User: A phenylalanine stands out on a helix of Pcc1, a subunit of the KEOPS complex. How does this minibinder meet the site around it?

Target sequence: MFSHGATLEFDYESDARARLIAESVTREIGEIDDDRSRTTISRSDRTVRIEIEARDVIALRAALNTWFTLVDVAEETATAGSRFV

Starting minibinder: MLRITVYGPSSREAVEVAKSTFKALGVKDKRERMKLALEMLGEYIENMPPEDRKLLLEVIESDD

Structure prediction before any mutation:
Amino acid sequence: MFSHGATLEFDYESDARARLIAESVTREIGEIDDDRSRTTISRSDRTVRIEIEARDVIALRAALNTWFTLVDVAEETATAGSRFV
Amino acid sequence: MLRITVYGPSSREAVEVAKSTFKALGVKDKRERMKLALEMLGEYIENMPPEDRKLLLEVIESDD
Repeated sequence: MFSHGATLEFDYESDARARLIAESVTREIGEIDDDRSRTTISRSDRTVRIEIEARDVIALRAALNTWFTLVDVAEETATAGSRFV
Repeated sequence: MLRITVYGPSSREAVEVAKSTFKALGVKDKRERMKLALEMLGEYIENMPPEDRKLLLEVIESDD
């Protein structure tokens, strides 16, 4: 059972951008979730919500750093993709 | 815009999470650090021991 956690909420300028971000980072859950942490990702309108549960503070900090990085990458990818609209 | 809420850690550990978050997000402006810390640690602020509160302020004010 995990006793530590964080909720991240990222607001974007459109539903379409939020959807692209959410889809990108959701695919990473299987690569990140393990016996130390678990992540749930959802989207409502322009907001992407990432909920992290972790067994201790070390795992929580590691998960946060990872998801910050993965969101940055997703945002870069979504920006590049918008050039084909 | 990003909103973060943390739960579970002790107050000392929560300050450590805030410090690592500033580093990971590249937040260097003291006013932005204060705003983010108050949102992130909102459940901790009212009951935070004085020594941990002092440490949080040092982390917010740090040039590093």

Expert: All structures and binding outcomes here are computed, not measured. That phenylalanine is target F68, and binder I4, T21, A24 and L25 gather around it. The binder's first strand pairs through backbone hydrogen bonds with target G5, T7 and E9, while binder R3 forms salt bridges with target E9 and D11. In the binder's first helix, E13 rests on target V57 and V17 on target R61.

User: Does E16L make the binder stickier to the target?

Expert: No, it is predicted to be about equally sticky. Glutamate and leucine at this first-helix position both only graze target R61, so the lost charge probably matters little. The starting design stays.

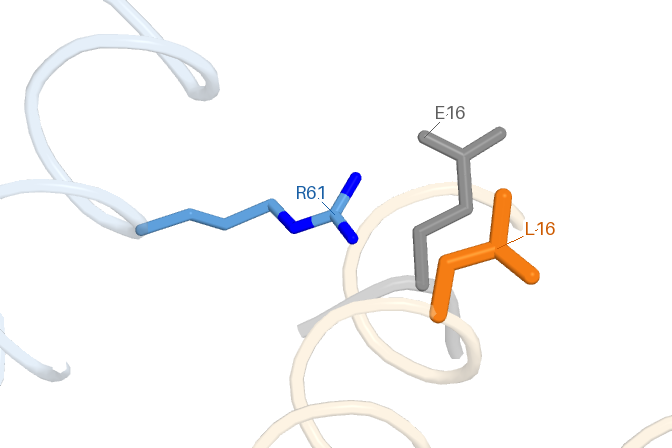
E16L near target R61, with the old side chain gray, the new one orange and target residues blue. Only one of the repeated predictions is pictured each time, with dashes for its possible hydrogen bonds; a bond that most other predictions lack is treated as absent in the text.

User: Is it a worse binder after L2Q+E13A+V17K?

Expert: Yes, it is predicted to bind far worse. Binder L2, E13 and V17 originally cover target L8, F10, V57 and R61, but the mutant has no reliable placement. Lost hydrophobic packing or a lysine beside an arginine could be responsible.

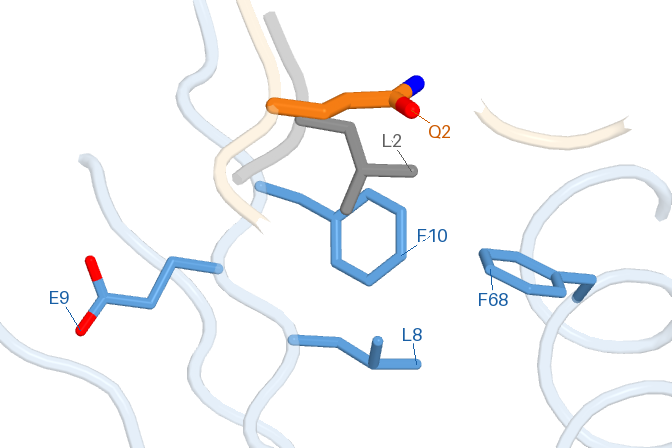
L2Q with target L8, E9, F10 and F68.

User: Is E13W an upgrade?

Expert: No, it is a large predicted downgrade. The glutamate lies against target V57, and with tryptophan no dependable binding arrangement emerges. The bulky ring may fit poorly there.

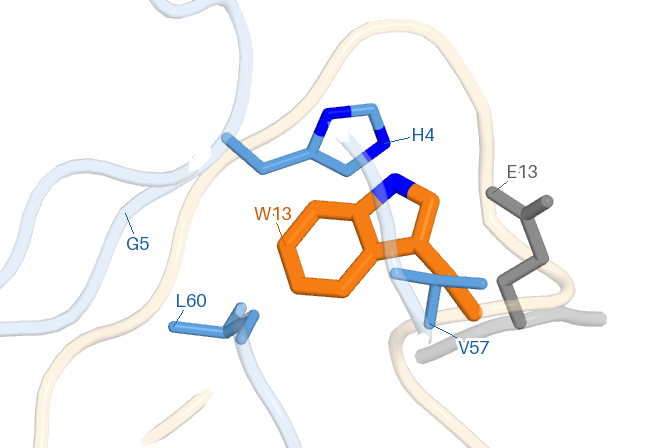
E13W with target H4, G5, V57 and L60.

User: Does the I4V mutant enhance binding?

Expert: No, predicted binding is essentially unaltered, so I4 stays. Valine, one carbon smaller, still reaches target L8 from the strand but loses target F68. That contact seems dispensable here.

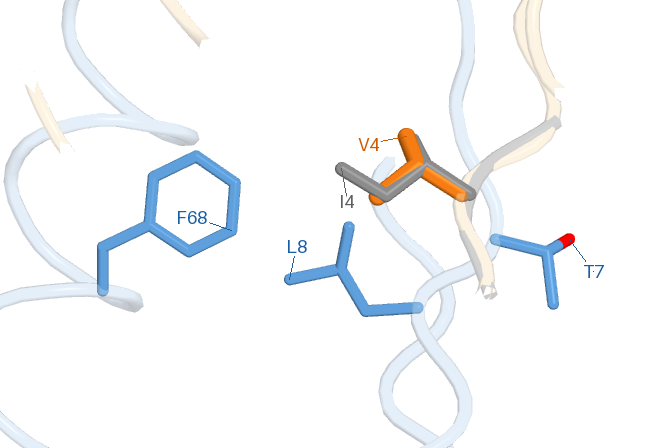
I4V with target T7, L8 and F68.

User: Does T5S+P9K make it stickier?

Expert: No, it is modelled as less sticky. Serine keeps the backbone bond to target T7, and lysine, like the loop's proline, touches target H4. Elsewhere, binder I4 loses target F68 and binder V17 loses target R61, while contacts form with target S3, H4 and A6. The binder may shift away from the target's helix, though neither mutation can be singled out.

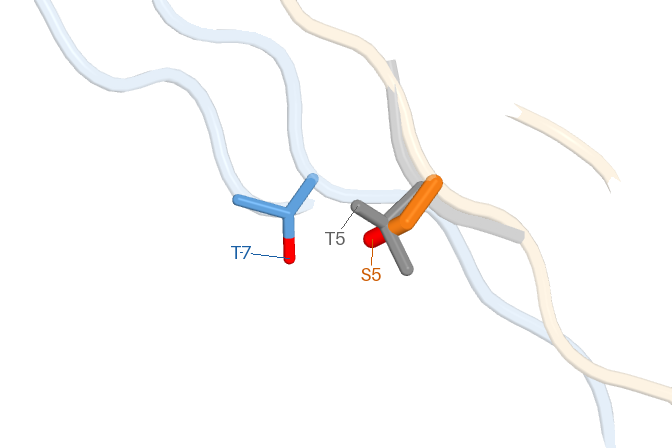
T5S beside target T7.

User: Is it a worse binder after M1G?

Expert: No, it is predicted to bind better, and this becomes the best design so far. Methionine and glycine at the binder's tip make the same backbone hydrogen bond with target D11, so the contacts don't explain the gain.

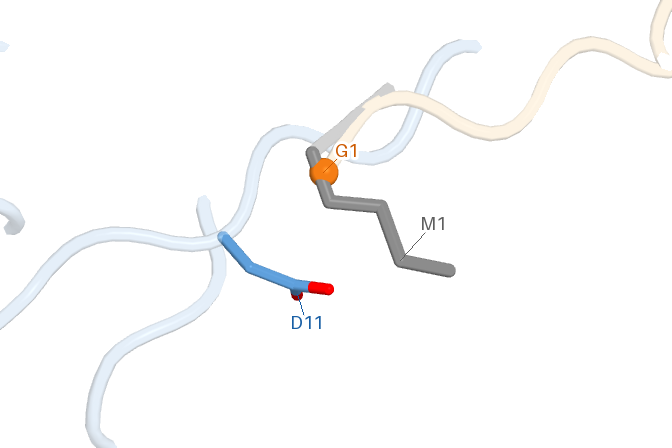
M1G beside target D11.

User: With M1G carried forward, is E13W+S20E an upgrade?

Expert: No, it is a steep downgrade in the predictions. Tryptophan still touches target V57, and glutamate leans on target R61, which serine only brushes. However, binder P9 loses target V57 and binder V17 loses target R61. Since E13W also fares badly alone, its bulk is the likelier cause.

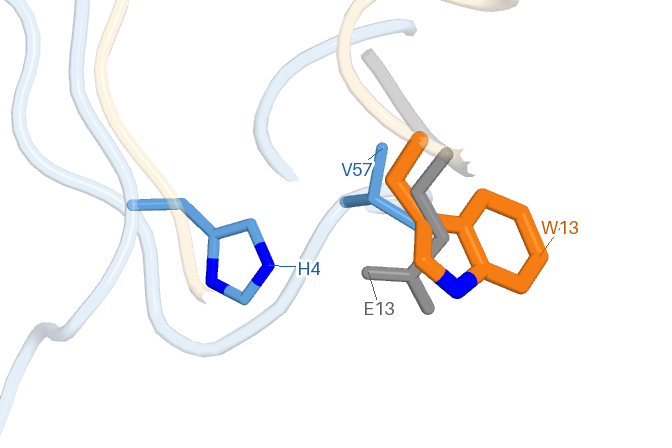
E13W with target H4 and V57.

User: Does the T5Y+V17Y mutant enhance binding?

Expert: No, it greatly reduces predicted binding. Binder T5 pairs with target T7 and binder V17 sits against target R61, but the mutant cannot be placed with confidence. Either large ring might crowd the interface.

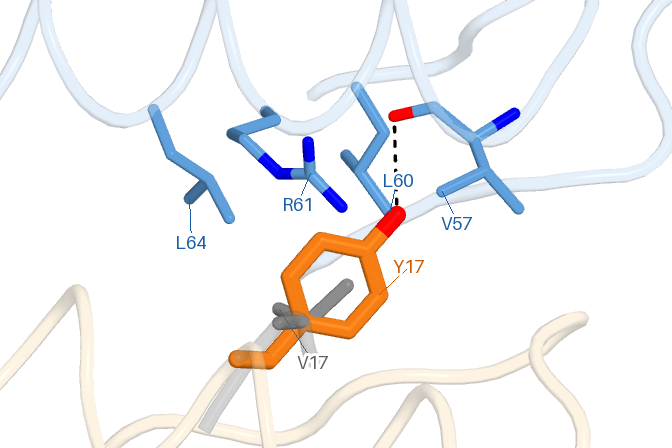
V17Y with target V57, L60, R61 and L64.

User: Does Y7E+E13A make it stickier?

Expert: No, it is expected to be far less sticky. Glutamate keeps the strand's pairing with target G5 and adds a hydrogen bond to the backbone of target A6, while alanine still touches target V57. Binder E16 and S20 gain polar contacts with target R61, but binder V17 moves from there to target L60, and binder P9 loses target V57. The new bonds apparently cannot make up for the disturbed packing.

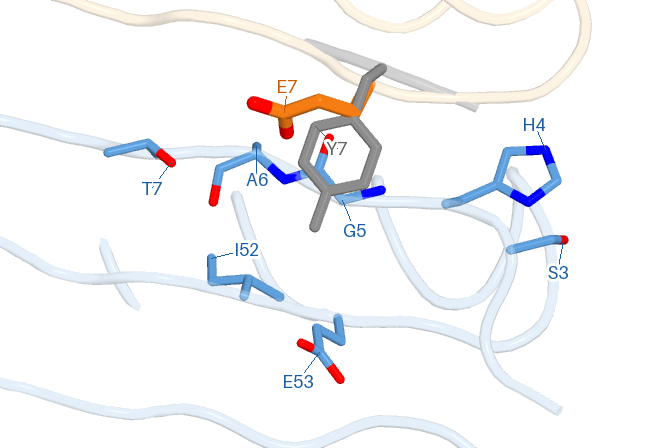
Y7E with target S3 through T7, I52 and E53.

User: After S20Q+L25I+R53L, is it a worse binder than the best design so far?

Expert: No, it is predicted to bind better, and all three mutations carry forward. Glutamine reaches farther from the first helix than serine, lying along target R61 and hydrogen bonding to it, backbone included. Isoleucine keeps leucine's contact with target F68, and binder Y7 gains target S3. Binder position 53, in the third helix, has no lasting target contact either way. Glutamine is a plausible contributor, but its effect isn't isolated.

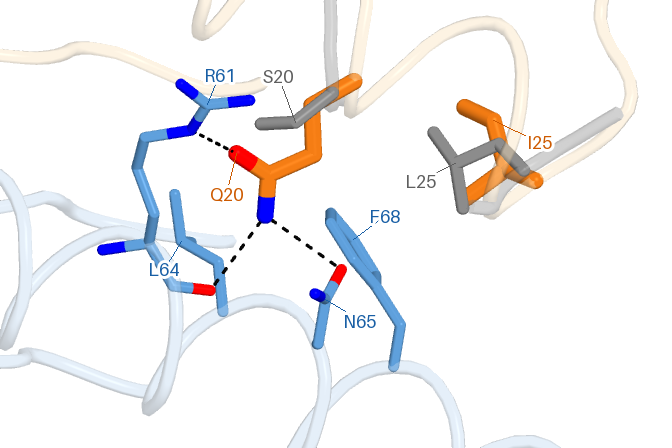
S20Q and L25I with target R61, L64, N65 and F68.

User: Is P9L an upgrade over that design?

Expert: No, it is a predicted downgrade. Leucine touches target H4, V57 and L60, as proline does. Binder G8 gains a backbone hydrogen bond to target H4, while binder Y7 loses target S3. Proline's rigid ring may hold the loop in a more suitable shape.

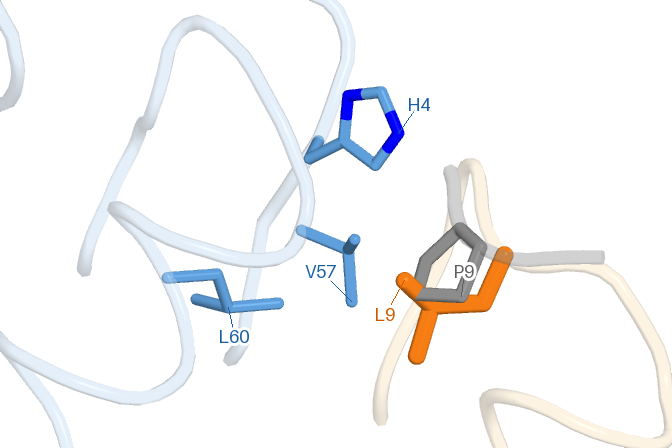
P9L with target H4, V57 and L60.

User: Does the Y7S+I25L mutant enhance binding?

Expert: No, it reduces computed binding. Serine preserves the backbone pairing with target G5 but gives up the ring's packing across target S3, H4 and G5. The restored leucine still meets target F68, so the missing ring is the likelier cause.

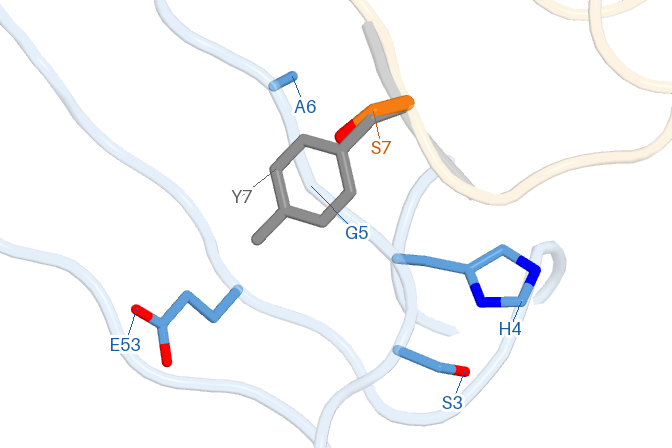
Y7S with target S3 through A6 and E53.

User: Does T5S+Y7S+Q20A make it stickier?

Expert: No, it is predicted to be much less sticky. Both serines keep their backbone bonds, to target T7 and G5, but the tyrosine's packing disappears, and alanine cannot reproduce glutamine's hydrogen bonds to target R61. Strand pairing seems to need side-chain support.

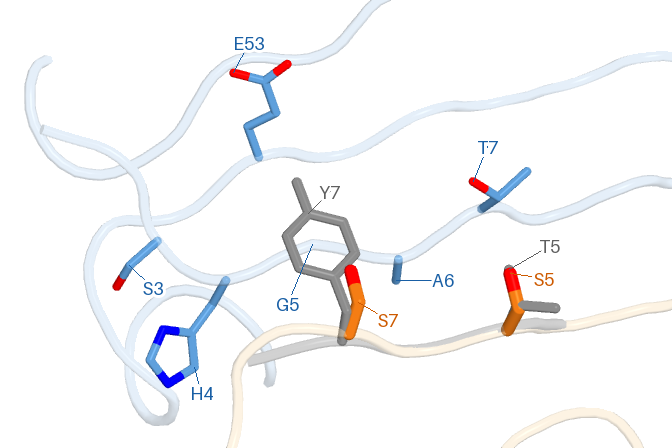
Y7S and T5S with target S3 through T7 and E53.

User: Is it a worse binder after L2R+Y7F+Q20M?

Expert: Yes, modelled binding is worse. Arginine keeps leucine's contact with target F10 and adds salt bridges to target D72 and E75. Phenylalanine, lacking tyrosine's hydroxyl, keeps target H4 and G5 but loses S3. Methionine lies against target R61 and L64 without glutamine's hydrogen bonds. The losses may outweigh the new charge pairs.

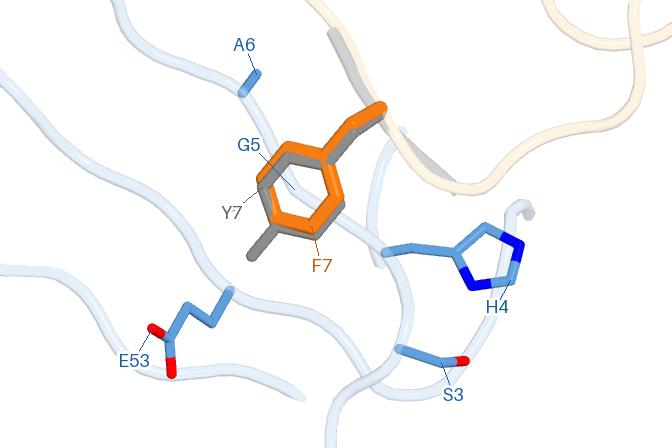
Y7F with target S3 through A6 and E53.

User: Is Y7S+P9L+I25L an upgrade?

Expert: No, the prediction is a downgrade. Serine loses the packing on target S3, H4 and G5, and the loop's leucine keeps target H4 and L60 but misses V57. Binder position 25 stays against target F68. Binder E13 gains a hydrogen bond to target H4, apparently too little to compensate.

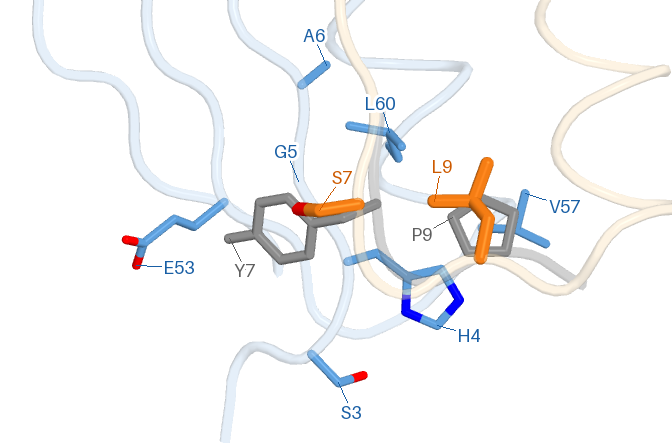
Y7S and P9L with target S3 through A6, E53, V57 and L60.

User: Does the G8V mutant enhance binding?

Expert: No, it sharply reduces predicted binding. The loop's glycine only skims target S3 and H4, whereas valine presses on H4. Binder Y7 trades target S3 and H4 for A6, binder P9 loses target V57, and binder E13 gains target H4. The loop may need glycine's small size or unusual backbone angles to position its neighbours.

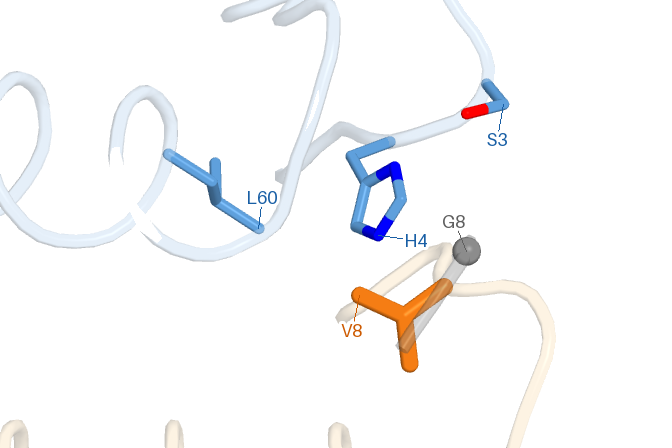
G8V with target S3, H4 and L60.

User: Does L2I+V6I make it stickier?

Expert: Yes, it is predicted to be stickier and becomes the best design so far. Binder I2 keeps leucine's contact with target F10, and binder I6 settles against target A6, which valine scarcely reaches. Isoleucine suits strands better than leucine and fills more space than valine, so either mutation could help.

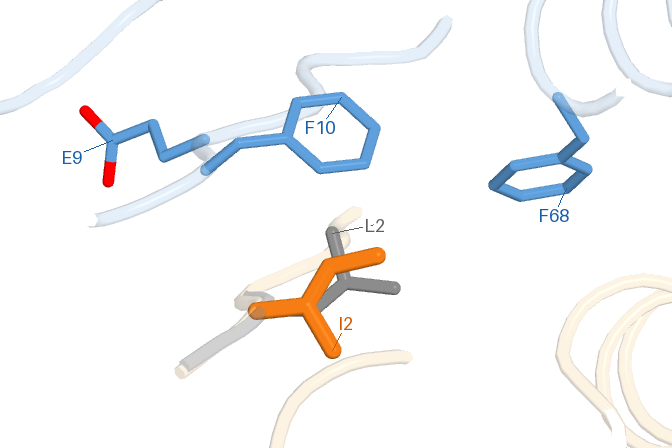
L2I with target E9, F10 and F68.

User: Is that design a worse binder after Q20E?

Expert: No, it is predicted to bind about the same, so glutamine stays. A salt bridge with target R61 replaces the hydrogen bonds and packing there, seemingly an even trade.

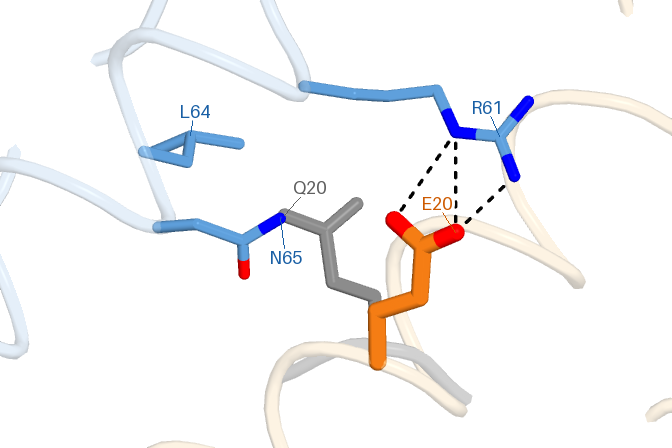
Q20E with target R61, L64 and N65.

User: Is P9V an upgrade?

Expert: No, it is a computed downgrade. Valine keeps target V57 but loses proline's packing on target H4 and L60. As with leucine, binder G8 gains a backbone bond to target H4 and binder Y7 loses target S3, again suggesting that proline shapes the loop.

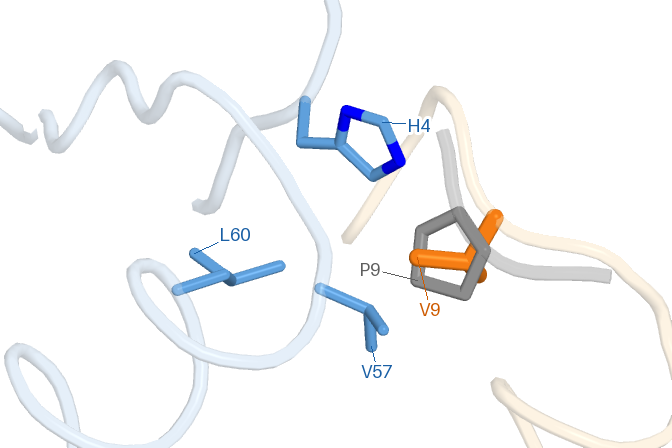
P9V with target H4, V57 and L60.

User: Which design is best overall?

Expert: The one carrying M1G+L2I+V6I+S20Q+L25I+R53L. It is predicted to bind far better than the start, with a confidently modelled interface.

Final sequence: GIRITIYGPSSREAVEVAKQTFKAIGVKDKRERMKLALEMLGEYIENMPPEDLKLLLEVIESDD

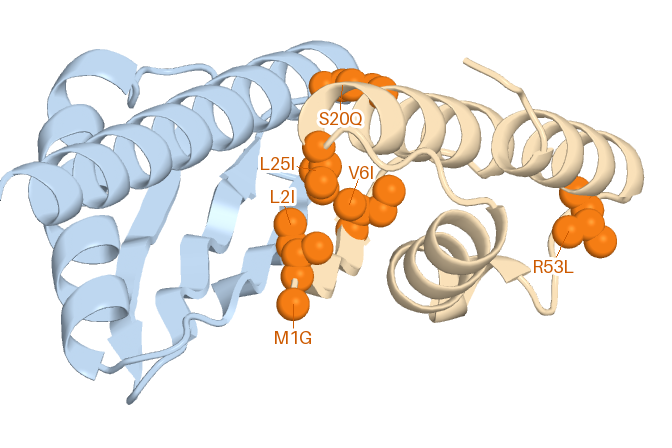
The final complex, with the target pale blue, the binder pale orange and side chains that differ from the start as orange spheres.

User: What does this target want from a binder?

Expert: The predictions favor backbone pairing along target G5 to D11, supported by side chains. That means isoleucines at binder positions 2 and 6 against target F10 and A6, binder R3 beside target E9 and D11, and binder Y7 across target S3, H4 and G5. Binder position 4 accepts isoleucine or valine against target L8, and position 1 does better with glycine than methionine.

They also favor binder G8 and P9 in the loop, a long polar glutamine or glutamate at binder position 20 facing target R61, and nonpolar contact from binder T21, A24 and I25 around target F68.

They disfavor tryptophan at binder position 13, valine at 8, and leucine or valine at 9. Replacing binder T5, Y7 or V17 also looks risky, though that evidence comes only from combined mutations. Extra polar contacts tend not to improve predicted binding when existing packing is lost.